The site on this DUF2384 domain-containing protein posed a problem of mixed chemistry. Its helices displayed nonpolar side chains among arginines and acidic residues, so a binder had to cover greasy surface without stranding charges away from water or a partner. All structures and binding effects described here were computed, and none was measured.

Target sequence: MAQSNVAEERSAERESAVLAQALCRAADILDVPDTVLARIIGVSPASISRLRTGAFKLSRKDKAFELGLLFIRMFRGLDAITGADDTSSRSWMRAENLALRGRPIDLAQSIVGLASLVSYVDARRARV

Starting minibinder, 63 residues: MFDGMSNEEVIRFLKEKGKTNPDAAEALEFFLGYLEASGLEDKLDQPINIESAEIFFVFARRV

Backbone model:
Amino acid sequence: MAQSNVAEERSAERESAVLAQALCRAADILDVPDTVLARIIGVSPASISRLRTGAFKLSRKDKAFELGLLFIRMFRGLDAITGADDTSSRSWMRAENLALRGRPIDLAQSIVGLASLVSYVDARRARV
Amino acid sequence: MFDGMSNEEVIRFLKEKGKTNPDAAEALEFFLGYLEASGLEDKLDQPINIESAEIFFVFARRV
Repeated sequence: MAQSNVAEERSAERESAVLAQALCRAADILDVPDTVLARIIGVSPASISRLRTGAFKLSRKDKAFELGLLFIRMFRGLDAITGADDTSSRSWMRAENLALRGRPIDLAQSIVGLASLVSYVDARRARV
Repeated sequence: MFDGMSNEEVIRFLKEKGKTNPDAAEALEFFLGYLEASGLEDKLDQPINIESAEIFFVFARRV
């Protein structure tokens, strides 16, 4: 039981570190500022700075963890659609999208918008 | 990337790429730690799960 709890805590720390690095890297690739990323995952901008250094850890129990996973899923779908062309991906995030009724970078900053974005890129990836 | 790969195959892929690509070496360290912490060290023949594939994609996208 105690050995199992230690393994779970170590797994949670590993998951937090892996997610933090992946999340920040995806945001950097898409040129998403820390202030915007903070709004996407529902934390303060100071928390993003501390996430980058490892001083802030996301638990799988936090909504910010779930939102981070959704952002990464969106990134993967977009990256597949654009063929890993960062300029195209950055432009796509900032262009008005008529089907989504907004700019993806703005839409990502709400739960409903982020979920719609994920659904959109998932559907486009499956078709192409 | 990683689609259809077992955990063992992902390890081999990242290990080989990690010889010349620091991002792949970093991804391998995180992946091994994740498997150990999750008790999957003896289940290497199982497919990589979707969440892990998505997360580790970010590290290895340009491998």

The binder began with its third helix lying across the site, flanked by contacts from helix 2 and the loops near both ends of the chain. Each round made substitutions in the parent, meaning the best design up to that point.

## Round 1: Three lysines and an isoleucine

Predicted engagement of the target by the Y34I, E36K, E51K and E54K variant waned. In the parent, Tyr34 lay against target Glu15, Glu36 had no steady partner, and Glu51 and Glu54 formed salt bridges with target Arg60 and Arg73, respectively. The variant could not be placed reliably. Lysines facing arginines plausibly caused repulsion, though no substitution was tested alone.

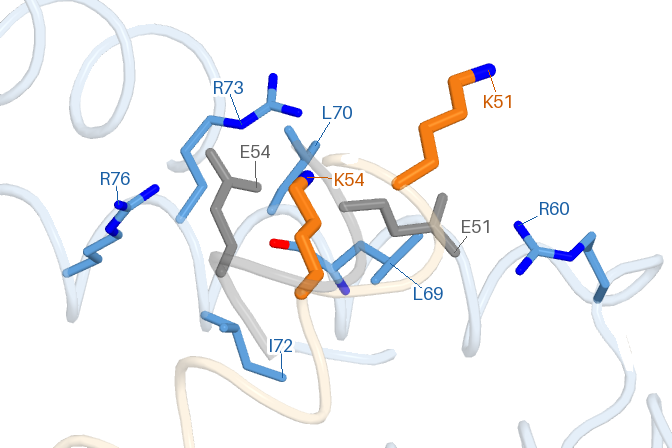
E54K and E51K laid onto the parent's pose near target Arg60, Arg73 and Arg76, with old side chains gray, new ones orange and target residues blue. These views use one predicted model apiece and draw its polar contacts as dashes; the text counts only contacts that most of the models share.

## Round 2: Positions 30, 51, 59 and 61

When F30L, E51R, F59W and R61Q were introduced, the modelled complex was weaker, and its geometry was uncertain. Binder Arg61, just beyond helix 3, had paired with target Asp79 and Asp86, salt bridges that neutral glutamine cannot make. The variant also reversed the charge facing target Arg60 and replaced both rings touching target Gln21, leaving several possible causes.

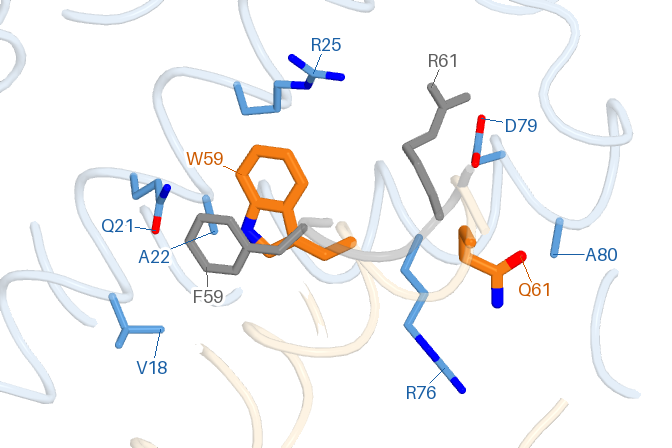
R61Q and F59W with target Gln21, Ala22, Arg25 and Asp79.

## Round 3: Positions 23, 51, 54 and 58

Computed against the parent, D23P, E51R, E54D and V58A were negative for binding. No dependable arrangement emerged. Binder Val58 had nestled among target Ala22, Arg25, Ala26 and Phe75, a space alanine would probably underfill. Proline might also have disturbed helix 2, and binder Arg51 might have repelled target Arg60.

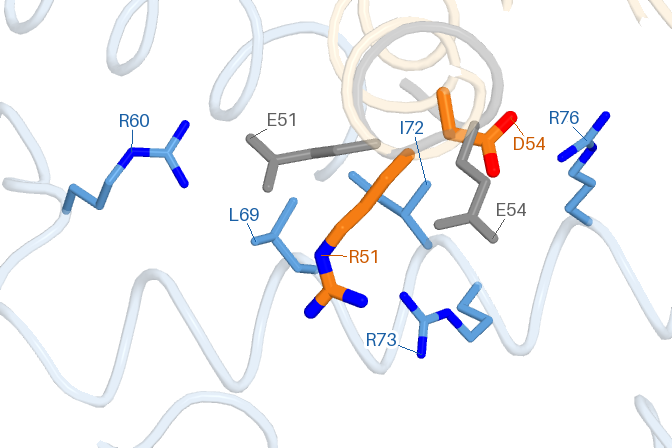
E51R and E54D laid onto the parent's pose near target Arg60, Arg73 and Arg76.

## Round 4: Aromatics in helix 3

Consider E51W with F57Y. Relative to the parent, predicted affinity was raised, and both were carried forward. Binder Tyr57 kept the old ring's contacts with target Phe75, Arg76 and Asp79 while adding a hydrogen bond to Asp79. Binder Trp51 gave up the salt bridge to target Arg60 but lay against Glu15 as well as Leu69. Elsewhere, binder Glu36 gained a salt bridge to target Arg14. Either substitution could have supplied the benefit.

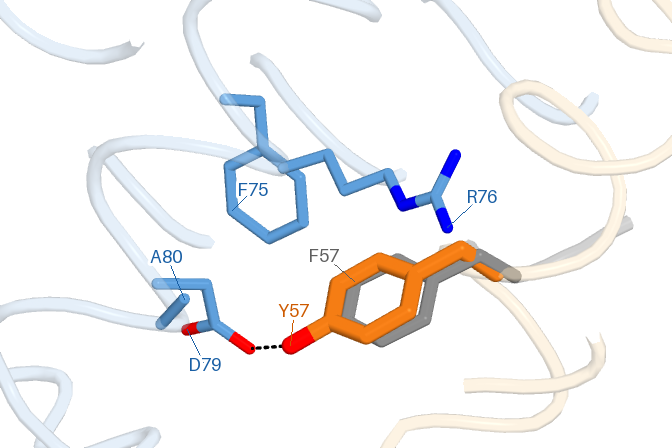
F57Y with target Phe75, Arg76, Asp79 and Ala80.

## Round 5: Aliphatic side chains

It would seem that F2L, F30V, G33I and V58I left predicted affinity lower. The parent's Phe30 had covered target Val18 and Gln21, and its Val58 sat against target Ala22, Ala26 and their neighbors. Isoleucine may have crowded that recess, but with four changes and no trustworthy model of the complex, this remained a guess.

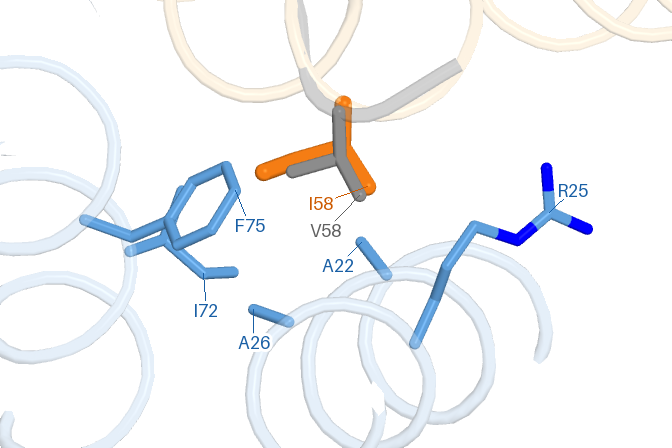
V58I among target Ala22, Arg25, Ala26 and Phe75.

## Round 6: Acids near the C terminus

F59D with R61E seemed to diminish predicted affinity greatly. Binder Phe59 had rested on target Gln21, Ala22 and Arg25, where a short carboxylate would cover little surface and be costly to strip of water. Binder Glu61 would face target Asp79 and Asp86 with the same charge. Both explanations were inferences, since the variant had no reliable placement.

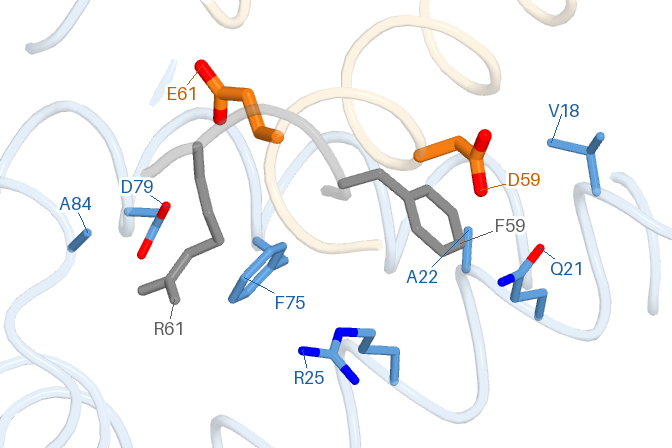
F59D and R61E with target Gln21, Ala22, Arg25 and Asp79.

## Round 7: Positions 33, 50, 54 and 56

Modelled engagement by the G33I, I50R, E54D and F56L variant intensified greatly, and it became the parent. Where binder Gly33 had only grazed target Arg14, isoleucine reached from helix 2 to cover Arg14 and Val18. Binder Asp54 formed salt bridges with target Arg73 and Arg76, which the parent's glutamate had merely leaned against.

Binder Arg50, at a previously idle position, paired with target Asp122 despite lying near target Arg73, Arg76 and Arg125. Binder position 56 still had no steady contact. Added nonpolar burial and better charge pairing probably contributed, in unknown shares.

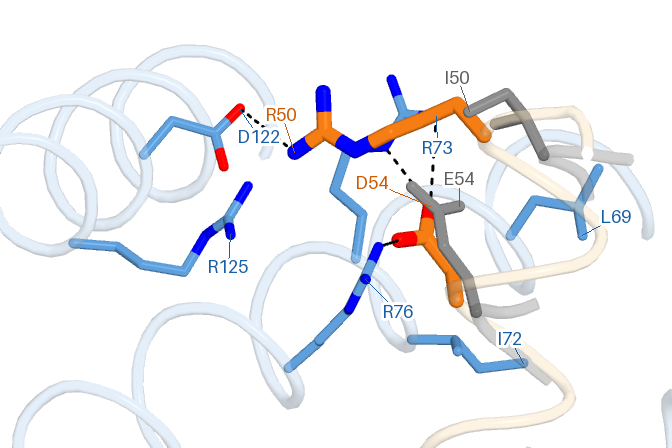
E54D and I50R with target Arg73, Arg76, Asp122 and Arg125.

## Round 8: Two phenylalanines

When F2E and F59N were introduced, the predicted complex was much weaker, with no well-defined orientation. Binder Phe2 had only brushed target Arg76, whereas Phe59 had spanned target Val18, Gln21, Ala22 and Arg25. Exchanging that broad contact for a small polar amide was the likelier cause.

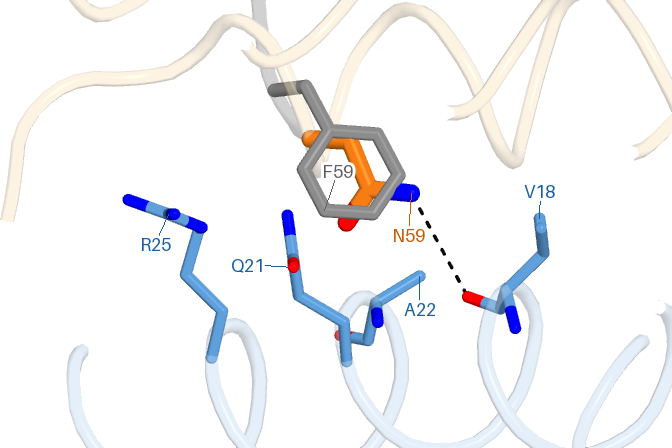
F59N with target Val18, Gln21, Ala22 and Arg25.

## Round 9: Positions 33, 50, 53 and 61

The computed outcome of I33Y, R50Q, A53W and R61L was strongly negative for binding. The binder lost the arginines that had paired with target Asp122, Asp79 and Asp86. It also gained bulky rings at positions near target Arg14 and Arg76. Lost salt bridges and crowding were both plausible, but the complex was too uncertain to distinguish them.

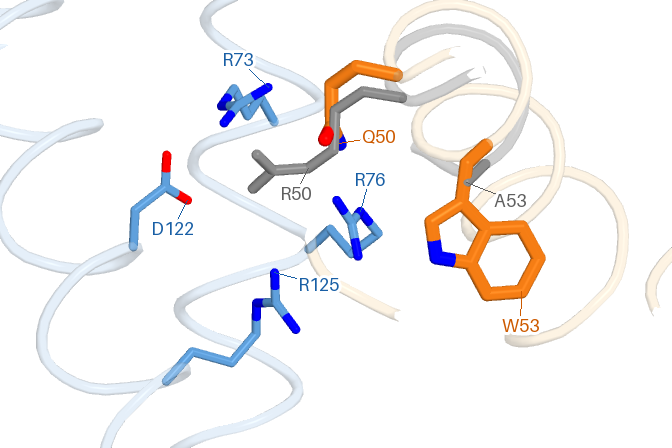
R50Q and A53W with target Arg73, Arg76, Asp122 and Arg125.

## Round 10: Positions 37, 51, 52 and 59

Consider A37K, W51Q, S52Y and F59Y, which together sharply lowered expected affinity. Binder Tyr59 hydrogen-bonded to the backbone of target Val18 but lost Ala22. Binder Gln51 traded contact with target Leu70 and Arg73 for a hydrogen bond to Arg60, and binder Lys37 kept target Ser11 but not Glu15. Salt bridges to target Asp122 and Arg73 also disappeared. The new hydrogen bonds apparently did not repay these losses.

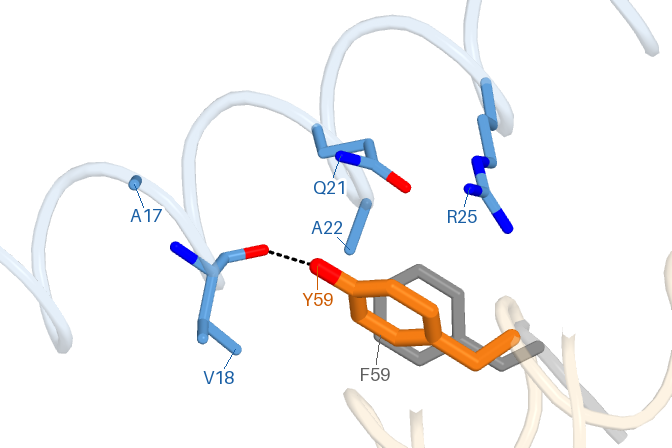
F59Y with target Ala17, Val18, Gln21, Ala22 and Arg25.

## Round 11: Two neutral replacements

It would seem that D54Q and R61Y left computed affinity far lower. Binder Asp54 had bridged target Arg73 and Arg76, and binder Arg61 had bridged target Asp79 and Asp86. Glutamine and tyrosine can form hydrogen bonds but supply no countercharge, which may explain why no convincing bound arrangement appeared.

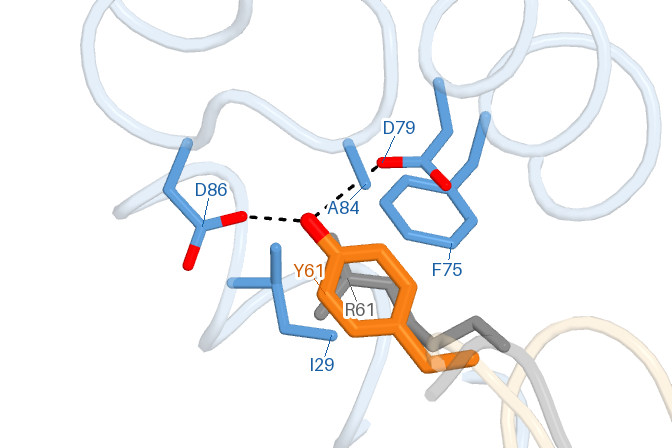
R61Y with target Ile29, Phe75, Asp79 and Asp86.

## Round 12: Leucine in helix 2

Y34L seemed to enhance predicted affinity greatly, and it was carried forward. The tyrosine had touched target Glu15 and Val18, while leucine touched only Val18. Binder Arg50 also lost its salt bridge to target Asp122, and binder Trp51 withdrew from target Leu70 and Arg73. A compact aliphatic group may suit the valine better, but the contacts did not explain so large a gain.

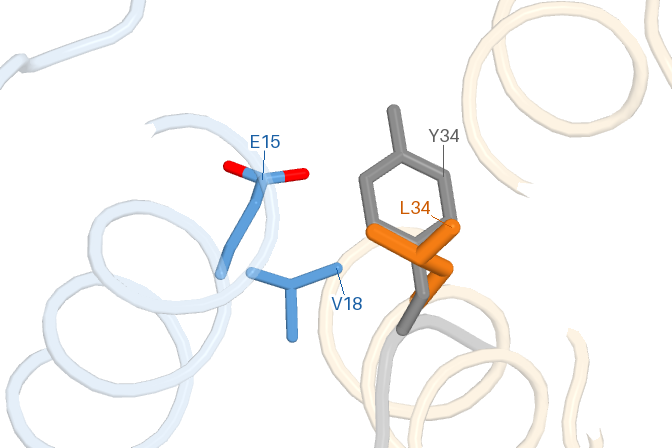
Y34L with target Glu15 and Val18.

## Round 13: A longer acid at position 3

Predicted engagement by the D3E variant persisted essentially unchanged, so the parent stayed. In the binder's N-terminal loop, either acid formed salt bridges with target Arg76 and Arg125. The loop and the flexible arginines presumably accommodated the extra methylene.

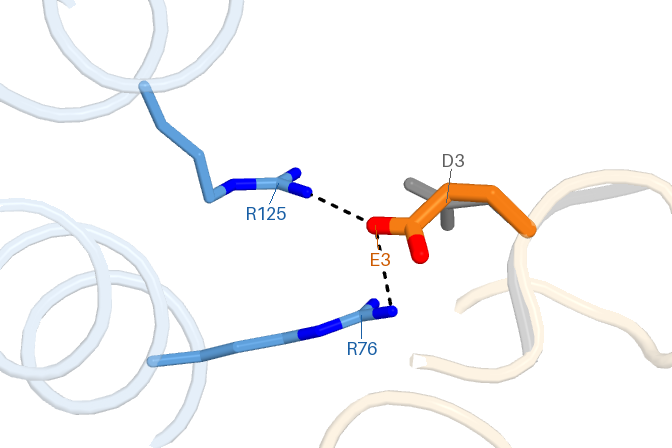
D3E with target Arg76 and Arg125.

## Round 14: Positions 37, 59, 61 and 62

When A37H, F59T, R61W and R62I were introduced, the modelled complex was far weaker and could not be oriented with confidence. The binder lost its Phe59 ring and both tail arginines, including Arg62, which had paired with target Asp86 and hydrogen-bonded to the backbone of target Ala84. The acidic patch was probably left without a countercharge.

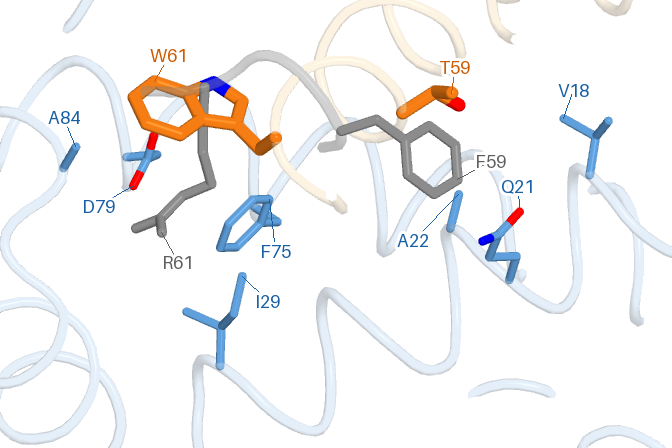
R61W and F59T with target Gln21, Ala22, Ile29, Phe75 and Asp79.

## Round 15: A hydroxyl at position 59

Computed against the parent, F59Y alone was strongly negative for binding. The ring kept target Ala22 and Arg25 but lost Gln21. Farther away, binder Met1, Asp3 and Ser38 lost polar links to target Arg76, Arg125 and Arg60, respectively. Accommodating the hydroxyl may have shifted the binder, and the same substitution probably contributed in round 10.

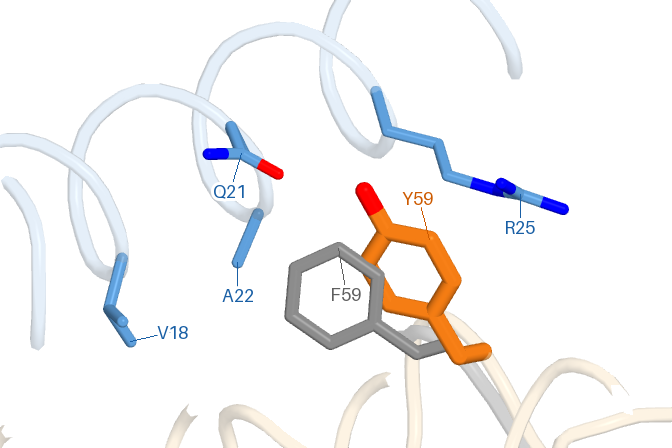
F59Y with target Val18, Gln21, Ala22 and Arg25.

## Round 16: Positions 7, 30, 37 and 50

Consider N7E, F30V, A37L and R50I. Relative to the parent, predicted affinity was greatly lowered. Binder Leu37 added target Ser11 to the existing Glu15 contact, but binder Val30 and Ile50 only skimmed target Val18 and Arg73, where their predecessors had sat firmly. Hydrogen bonds to target Arg76 and Arg60 also vanished. No single substitution could be blamed.

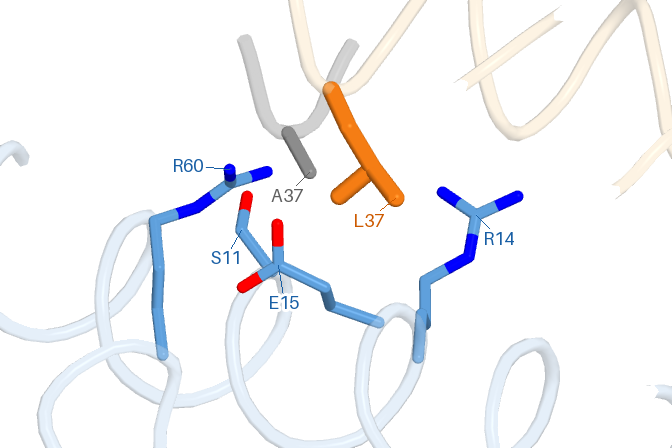
A37L with target Ser11, Arg14, Glu15 and Arg60.

## Round 17: Positions 3, 6, 30 and 51

It would seem that D3N, S6T, F30A and W51E left predicted affinity higher, and all four were kept. Binder Glu51 restored the salt bridge to target Arg60, retaining Leu69 while giving up tryptophan's contact with target Phe65. Binder Asn3 replaced the aspartate's salt bridges with a hydrogen bond to target Arg76, and binder Thr6 made no steady contact. Binder Ala30 lost target Gln21 but kept Val18, which binder Phe59 now reached again. The gain belonged to the combination.

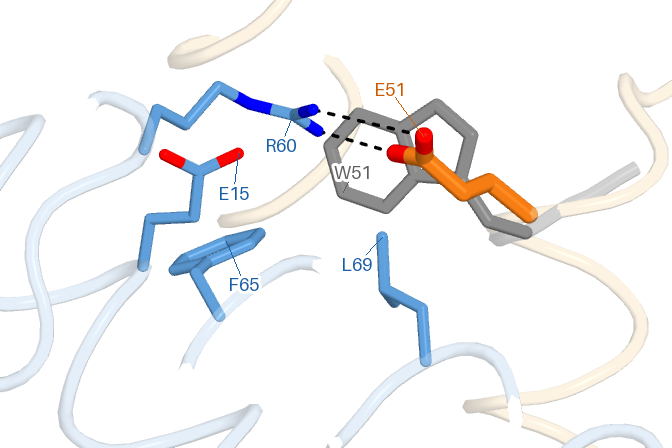
W51E with target Glu15, Arg60, Phe65 and Leu69.

## Round 18: A shorter acid at position 51

E51D seemed to leave predicted affinity intact, and the parent was retained. Binder Asp51 still touched target Leu69 but switched its salt bridge from Arg60 to Arg73, while binder Arg50 regained target Asp122. The two charge networks appeared roughly equivalent.

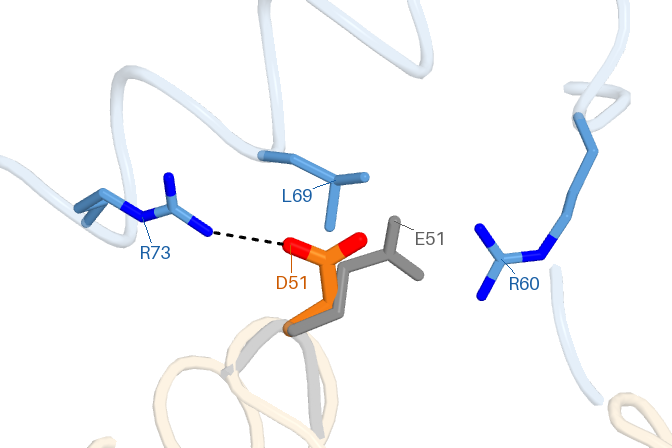
E51D with target Arg60, Leu69 and Arg73.

## What the target wanted

The best design came from round 17 and was predicted to bind far better than the start, with a confidently modelled interface. It carried D3N, S6T, F30A, G33I, Y34L, I50R, E54D, F56L and F57Y.

Final sequence: MFNGMTNEEVIRFLKEKGKTNPDAAEALEAFLILLEASGLEDKLDQPINRESADILYVFARRV

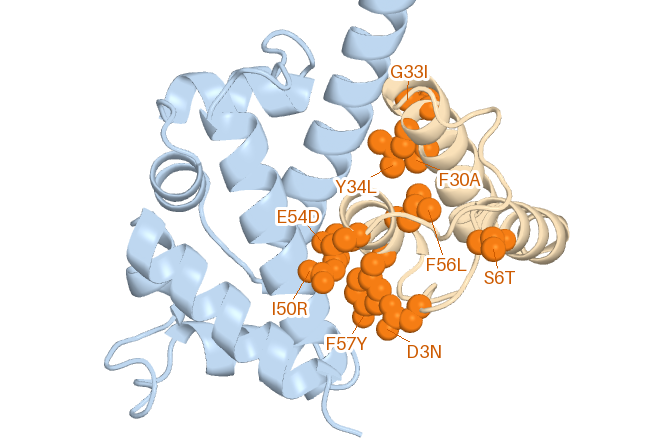
The final complex, with the target pale blue, the binder pale orange and side chains that differ from the start shown as orange spheres.

The predictions favored a largely nonpolar center on binder helix 3: Ile55 against target Leu69, Tyr57 against target Phe75 and Asp79, and Val58 and Phe59 around target Ala22 and Arg25. The case for phenylalanine at 59 was clearest, since even tyrosine alone was costly. On helix 2, they favored aliphatic Ala30, Ile33 and Leu34 around target Val18, although only leucine's benefit was isolated.

Around that center, the predictions favored complementary charges: binder Asp54 facing target Arg73 and Arg76, and binder Arg61 and Arg62 facing the target's Asp79 and Asp86 patch. Binder positions 3 and 51 were more permissive, each accepting either acid and, in combinations, asparagine or tryptophan, respectively. The predictions argued against replacing binder Phe59 and, on the less direct evidence of combined substitutions, against removing Arg61, resizing Val58 or placing positive charge at 51 or 54.